User: The site on this target, a DUF6799 domain-containing protein from Flavobacteriaceae, mixes greasy side chains with polar and charged ones that are costly to strip of water. How should a 64-residue minibinder cover such a surface?

Target: MKNILLLMLFAFLSIGSLYSQDKNKIEDANYCILLDGKVFAQVDGKIIQLEEAKELNNGTIVNPDGSYMLSNKSEARLKDGQCIGFSGKLYESQEKLNQSLLKQYKKLKR

Starting binder: DVEELLEKIARKFREMERDGYASDEEIEELLRLLFEARRKSKDLKVQQEAQQYKYRLFQIVLNQ

Model: Each step tests substitutions against the parent sequence, meaning the best design so far. Every structure and outcome here is predicted, and none is measured.

User: If Lys54Leu is the only change to the starting binder, does binding remain the same?

Model: No, it is predicted to increase. The starting design has no reliable placement on the target, whereas Leu54, in the binder's third helix, rests against target Asn98. Leucine is probably easier to bury there than a charged lysine. The substitution is kept.

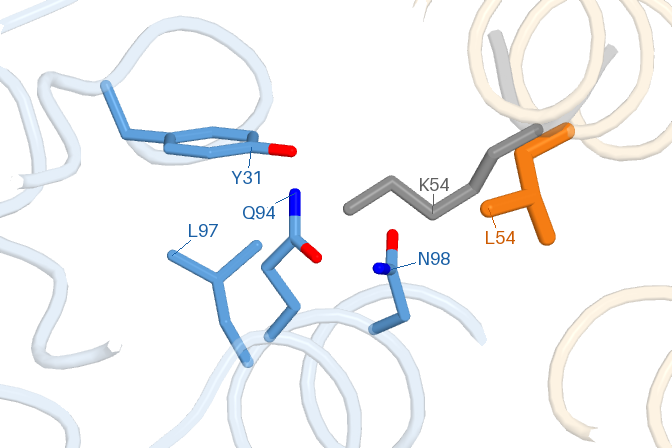
Lys54Leu near target Tyr31, Gln94 and Asn98, with the old side chain gray, the new one orange and target residues blue. Throughout, dashed lines are the polar contacts of just the one model drawn; a bond that most other predictions lack is treated as absent in the text.

User: Does the Leu44Ile/Leu62Ala variant hold the target more tightly?

Model: Seemingly not; its modelled grip stays similar. Both positions lie in the third helix. Binder Ile44 meets target Phe40 as leucine does, while Ala62 only grazes target Tyr105 and Lys109, in place of leucine's packing against Tyr105 and Leu108. The parent sequence stays.

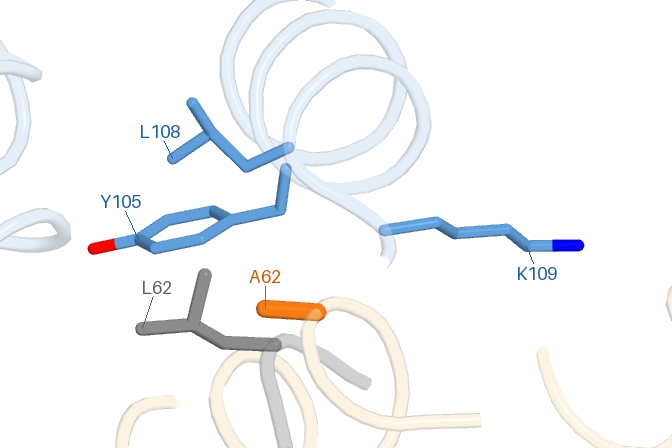
Leu62Ala with target Tyr105, Leu108 and Lys109.

User: What would you anticipate from Ile27Tyr?

Model: A large decline in predicted binding. Ile27, in the binder's second helix, sits against target Leu102, and with tyrosine no dependable arrangement emerges. The bigger, hydroxyl-bearing ring may not fit this aliphatic contact. Isoleucine stays.

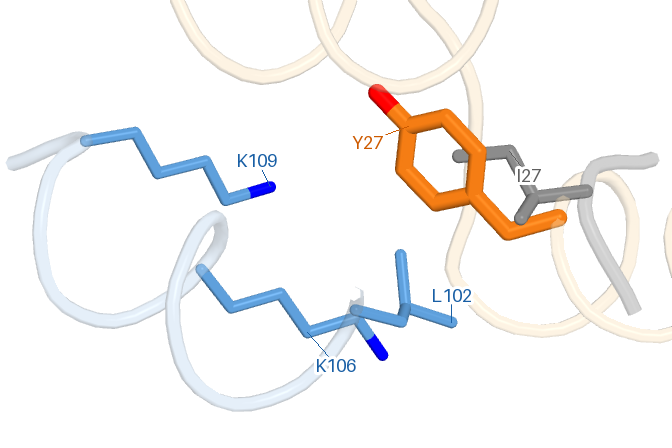
Ile27Tyr with target Leu102, Lys106 and Lys109.

User: Is the variant with Leu62Ala alone a stronger binder than the parent sequence?

Model: No, it is computed to be equivalent. Alanine still touches target Tyr105 but gives up Leu108, and binder Gln51 loses contact with target Ile47. Leucine's extra reach appears dispensable, but the parent sequence is unchanged.

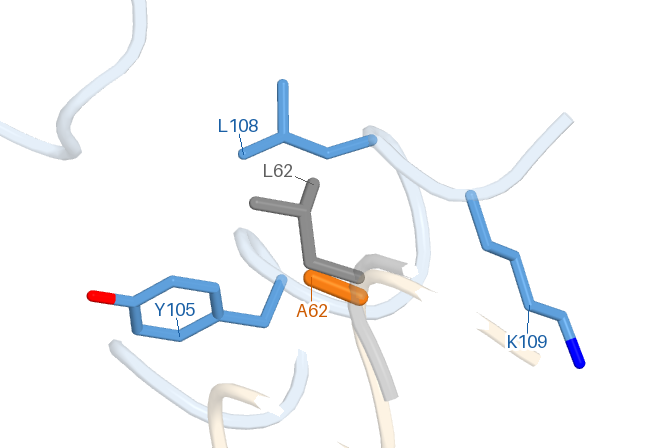
Leu62Ala beside target Tyr105, Leu108 and Lys109.

User: Which direction does affinity move with Phe58Asp?

Model: Sharply downward, by prediction. In the binder's third helix, Phe58 nestles among target Asn98, Leu101, Leu102 and Tyr105, while the aspartate variant cannot be placed with confidence. A short, charged side chain presumably neither covers this largely nonpolar patch nor tolerates burial in it. Phenylalanine stays.

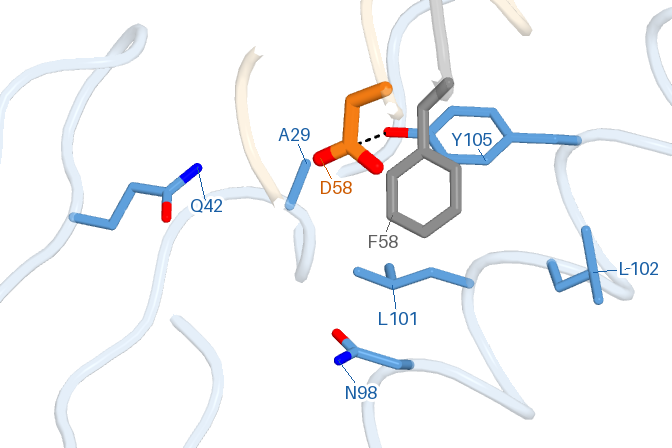
Phe58Asp with target Asn98, Leu101, Leu102 and Tyr105.

User: If Gln48Phe is the only difference, does binding remain the same?

Model: No, it is expected to decrease. Gln48, in the binder's third helix, lies against target Ile47 and hydrogen-bonds to its backbone. Phenylalanine's side chain cannot make that bond, which may be why this variant's placement is uncertain. Glutamine stays.

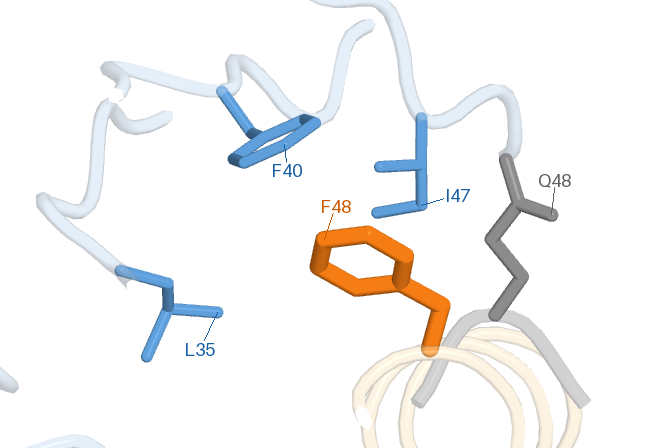
Gln48Phe with target Leu35, Phe40 and Ile47.

User: Does Lys42Arg/Gln51Ala hold on more tightly?

Model: Seemingly yes, and the predicted gain is large. In a binder loop, Lys42 has no lasting partner, whereas Arg42 forms salt bridges with target Asp36 and Asp80, a task suited to its broad guanidinium group. In the third helix, Ala51 gives up glutamine's hydrogen bond and packing with target Tyr31 but still touches Gln42 and Ile47.

Elsewhere, binder Leu31 gains contact with target Asn98, binder Phe35 meets target Gln94, and binder Arg38 hydrogen-bonds to target Tyr31. Neither substitution can be credited alone, and both are carried forward.

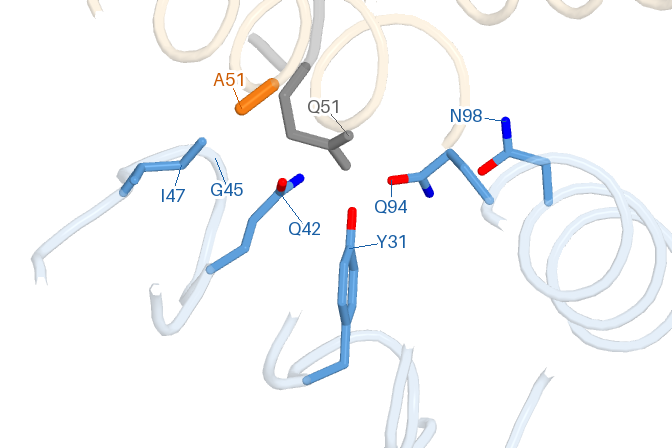
Gln51Ala with target Tyr31, Gln42, Gly45 and Ile47.

User: Is the Arg38Gln variant a stronger binder than this parent sequence?

Model: Yes, it is predicted to be stronger. Arg38, in the binder's second helix, hydrogen-bonds to target Tyr31, Gln42 and Gln94, while glutamine simply leans on Gln94. Binder Leu31 also loses target Asn98, and binder Ala51 loses target Gln42. These contacts do not explain the gain, but the substitution is kept.

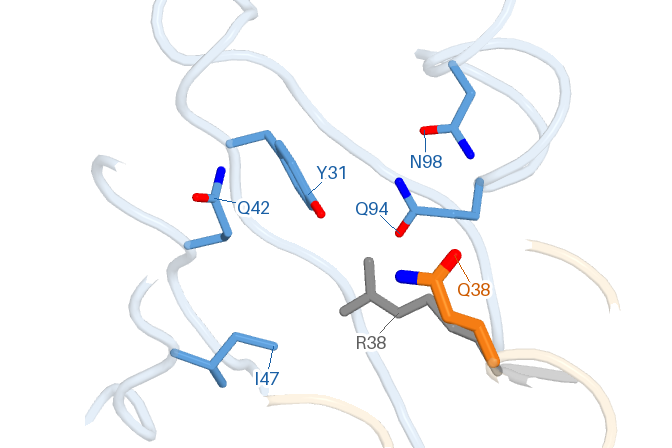
Arg38Gln with target Tyr31, Gln42 and Gln94.

User: Which way does affinity move with Leu62Asp?

Model: Steeply downward, as computed. Aspartate keeps target Tyr105 but not Leu108, and binder Val61 parts from target Lys106, although binder Gln48 gains packing with target Ile47. Since alanine gives up Leu108 harmlessly, the likelier cost is a carboxylate pressed against a nonpolar surface. Leucine stays.

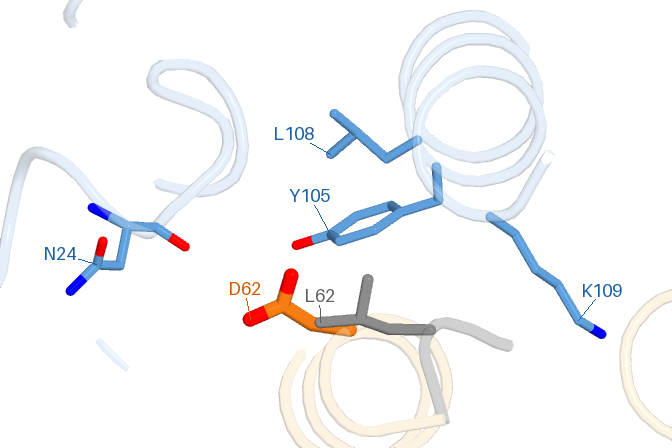
Leu62Asp with target Tyr105, Leu108 and Lys109.

User: With Ala51Gly as the sole difference, does binding remain the same?

Model: No, predicted binding falls greatly. Binder Ala51 fits against target Gly45 and Ile47, whereas glycine makes a backbone hydrogen bond to target Gln42. Binder Gln48 gains packing with target Ile47 but loses its contact with Lys46 and its bond to the Gly45 backbone. Removing the methyl group probably costs both close fit and helix stability. Alanine stays.

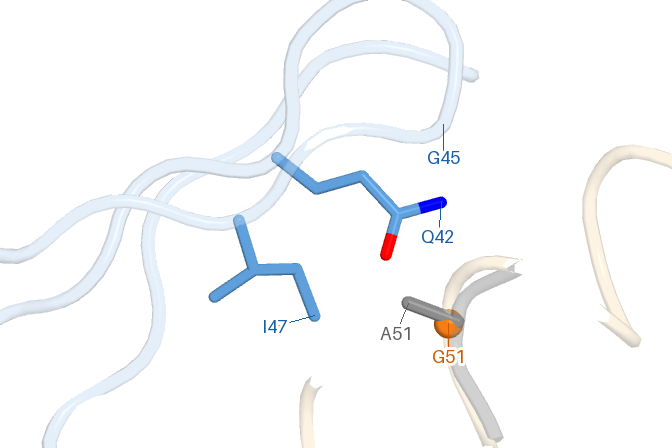
Ala51Gly with target Gln42, Gly45 and Ile47.

User: Does the Leu62Phe variant grip more tightly?

Model: Seemingly not; its modelled grip loosens greatly. Phenylalanine touches target Leu108 but no longer Tyr105, and the binder shifts. Binder Ile27 leaves target Leu102 and joins binder Leu31 on target Tyr105, binder Phe35 moves from target Gln94 to Asn98, and binder Asp24 loses its salt bridge with target Lys106. The ring may be too bulky for the original arrangement, and it is not kept.

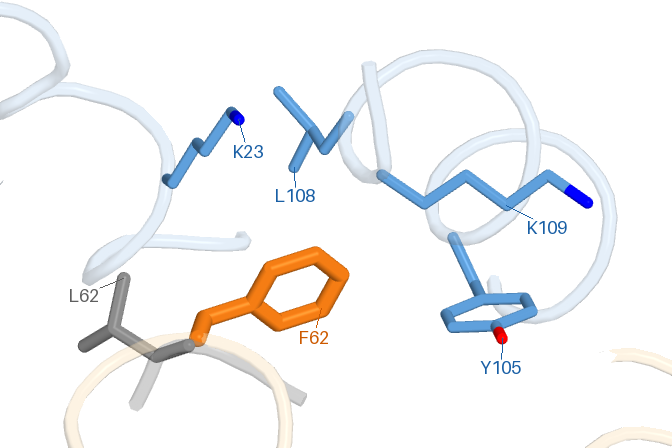
Leu62Phe with target Tyr105, Leu108 and Lys109, the old binder laid onto the new pose.

User: What outcome would you anticipate for Tyr55His?

Model: Essentially no change in predicted binding. From the binder's third helix, either ring lies against target Asp44 and Gly45, suggesting that this loop does not need tyrosine in particular. The parent sequence stays.

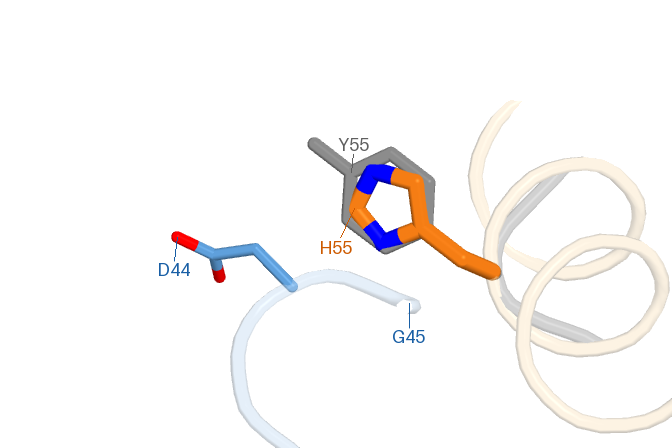
Tyr55His with target Asp44 and Gly45.

User: Does Phe35Asp make a stronger binder than the parent sequence?

Model: Yes, stronger by prediction. Phe35, in the binder's second helix, covers target Gln94 and Glu95. Aspartate touches only Glu95 and brings like charges together, so the contacts do not account for the gain. A small polar residue may simply suit this polar surface better. The substitution is kept.

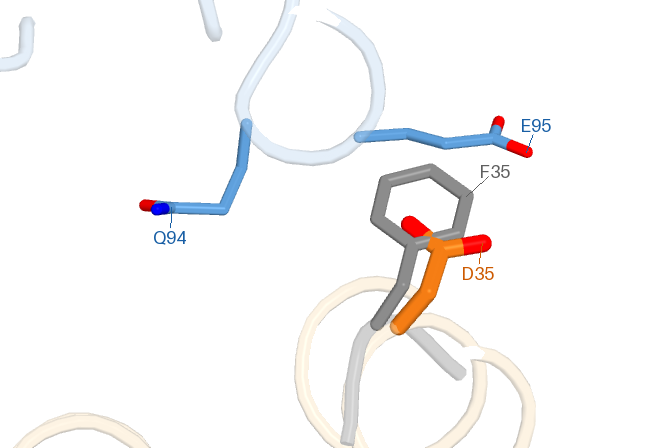
Phe35Asp with target Gln94 and Glu95.

User: Where does affinity go with Asp35Asn/Leu62Ala?

Model: Upward, as predicted. Binder Asn35 stays against target Glu95 without the charge repulsion and hydrogen-bonds to target Asn98. Ala62 trades leucine's packing with target Tyr105 and Leu108 for a light brush with Tyr105 and Lys109. Salt bridges appear from binder Glu28 to target Lys106 and from binder Arg39 to target Glu95, and binder Gln38 hydrogen-bonds to target Asn98.

Leu62Ala alone is neutral in an earlier parent sequence, which points toward asparagine as the cause, though Asp35Asn is not tested separately. Both are carried forward.

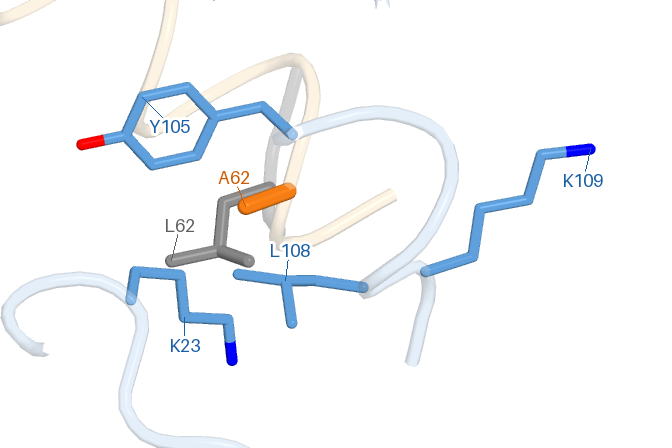
Leu62Ala with target Lys23, Tyr105, Leu108 and Lys109.

User: If Asp24Gln is the only difference, does binding remain the same?

Model: Yes, it is expected to stay about the same. Asp24, in the binder's second helix, now scarcely reaches target Lys106, while glutamine hydrogen-bonds to it. Such a bond may do little more than replace one to water. Aspartate stays.

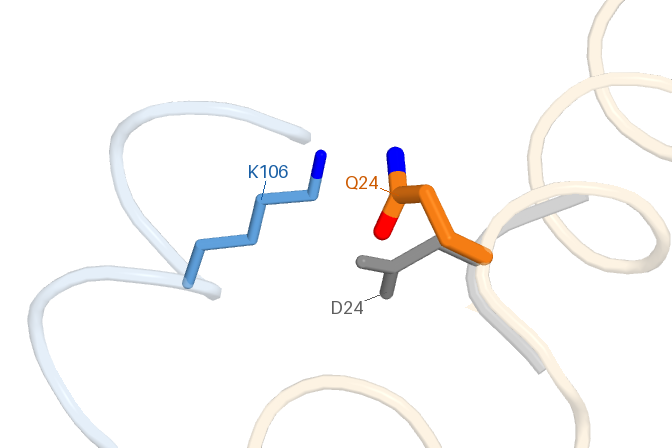
Asp24Gln with target Lys106.

User: Does the Asn63Asp variant hold the target more tightly?

Model: Seemingly not; its computed grip is similar. Asn63, at the end of the binder's third helix, has no consistent partner. Aspartate forms a salt bridge with target Lys23, but the one between binder Glu28 and target Lys106 disappears, perhaps cancelling the benefit. Asparagine stays.

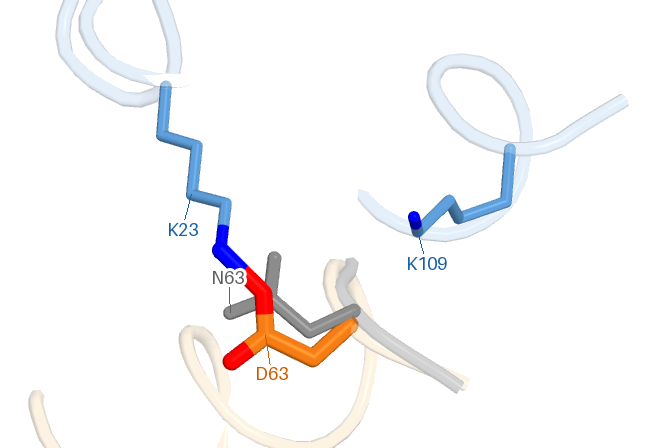
Asn63Asp with target Lys23 and Lys109.

User: Which design comes out best overall?

Model: The one carrying Phe35Asn/Arg38Gln/Lys42Arg/Gln51Ala/Lys54Leu/Leu62Ala. It has a confidently modelled interface and is predicted to bind far better than the start.

Final binder: DVEELLEKIARKFREMERDGYASDEEIEELLRLLNEAQRKSRDLKVQQEAAQYLYRLFQIVANQ

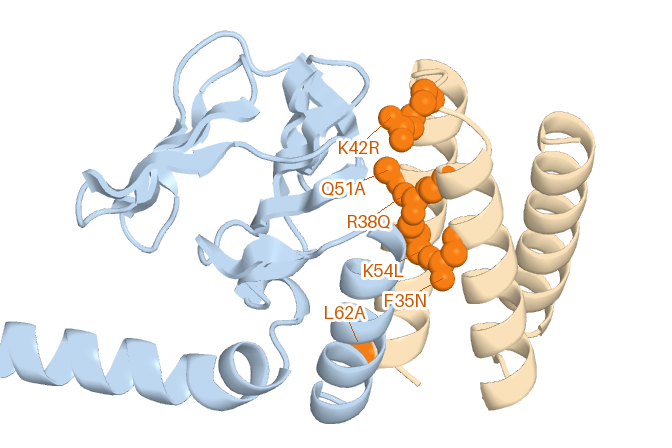
The whole final complex, with the target pale blue, the binder pale orange and side chains that differ from the start as orange spheres.

User: What does this target want from a binder?

Model: The predictions favor a nonpolar face against the target helix running through Asn98, Leu102 and Tyr105. Binder Ile27, Leu31, Leu54, Phe58 and Val61 supply it, with direct support for an aliphatic residue at 27, leucine at 54 and a large hydrophobe at 58. Against target Gly45 to Ile47, they favor a backbone hydrogen-bonding partner at binder position 48 and a small side chain at 51.

Around that core, the favored design has neutral amides at binder positions 35 and 38, facing target Gln94, Glu95 and Asn98. It also pairs opposite charges: binder Arg42 with target Asp36 and Asp80, binder Arg39 with target Glu95, and binder Glu28 with target Lys106. None of those pairings is tested alone, and an added polar contact does not guarantee a gain.

In the binder, the predictions tolerate leucine or isoleucine at 44, tyrosine or histidine at 55, and leucine or alanine at 62. They argue against aspartate at 58 or 62, glycine at 51, and bulky aromatic rings at 27, 48 or 62.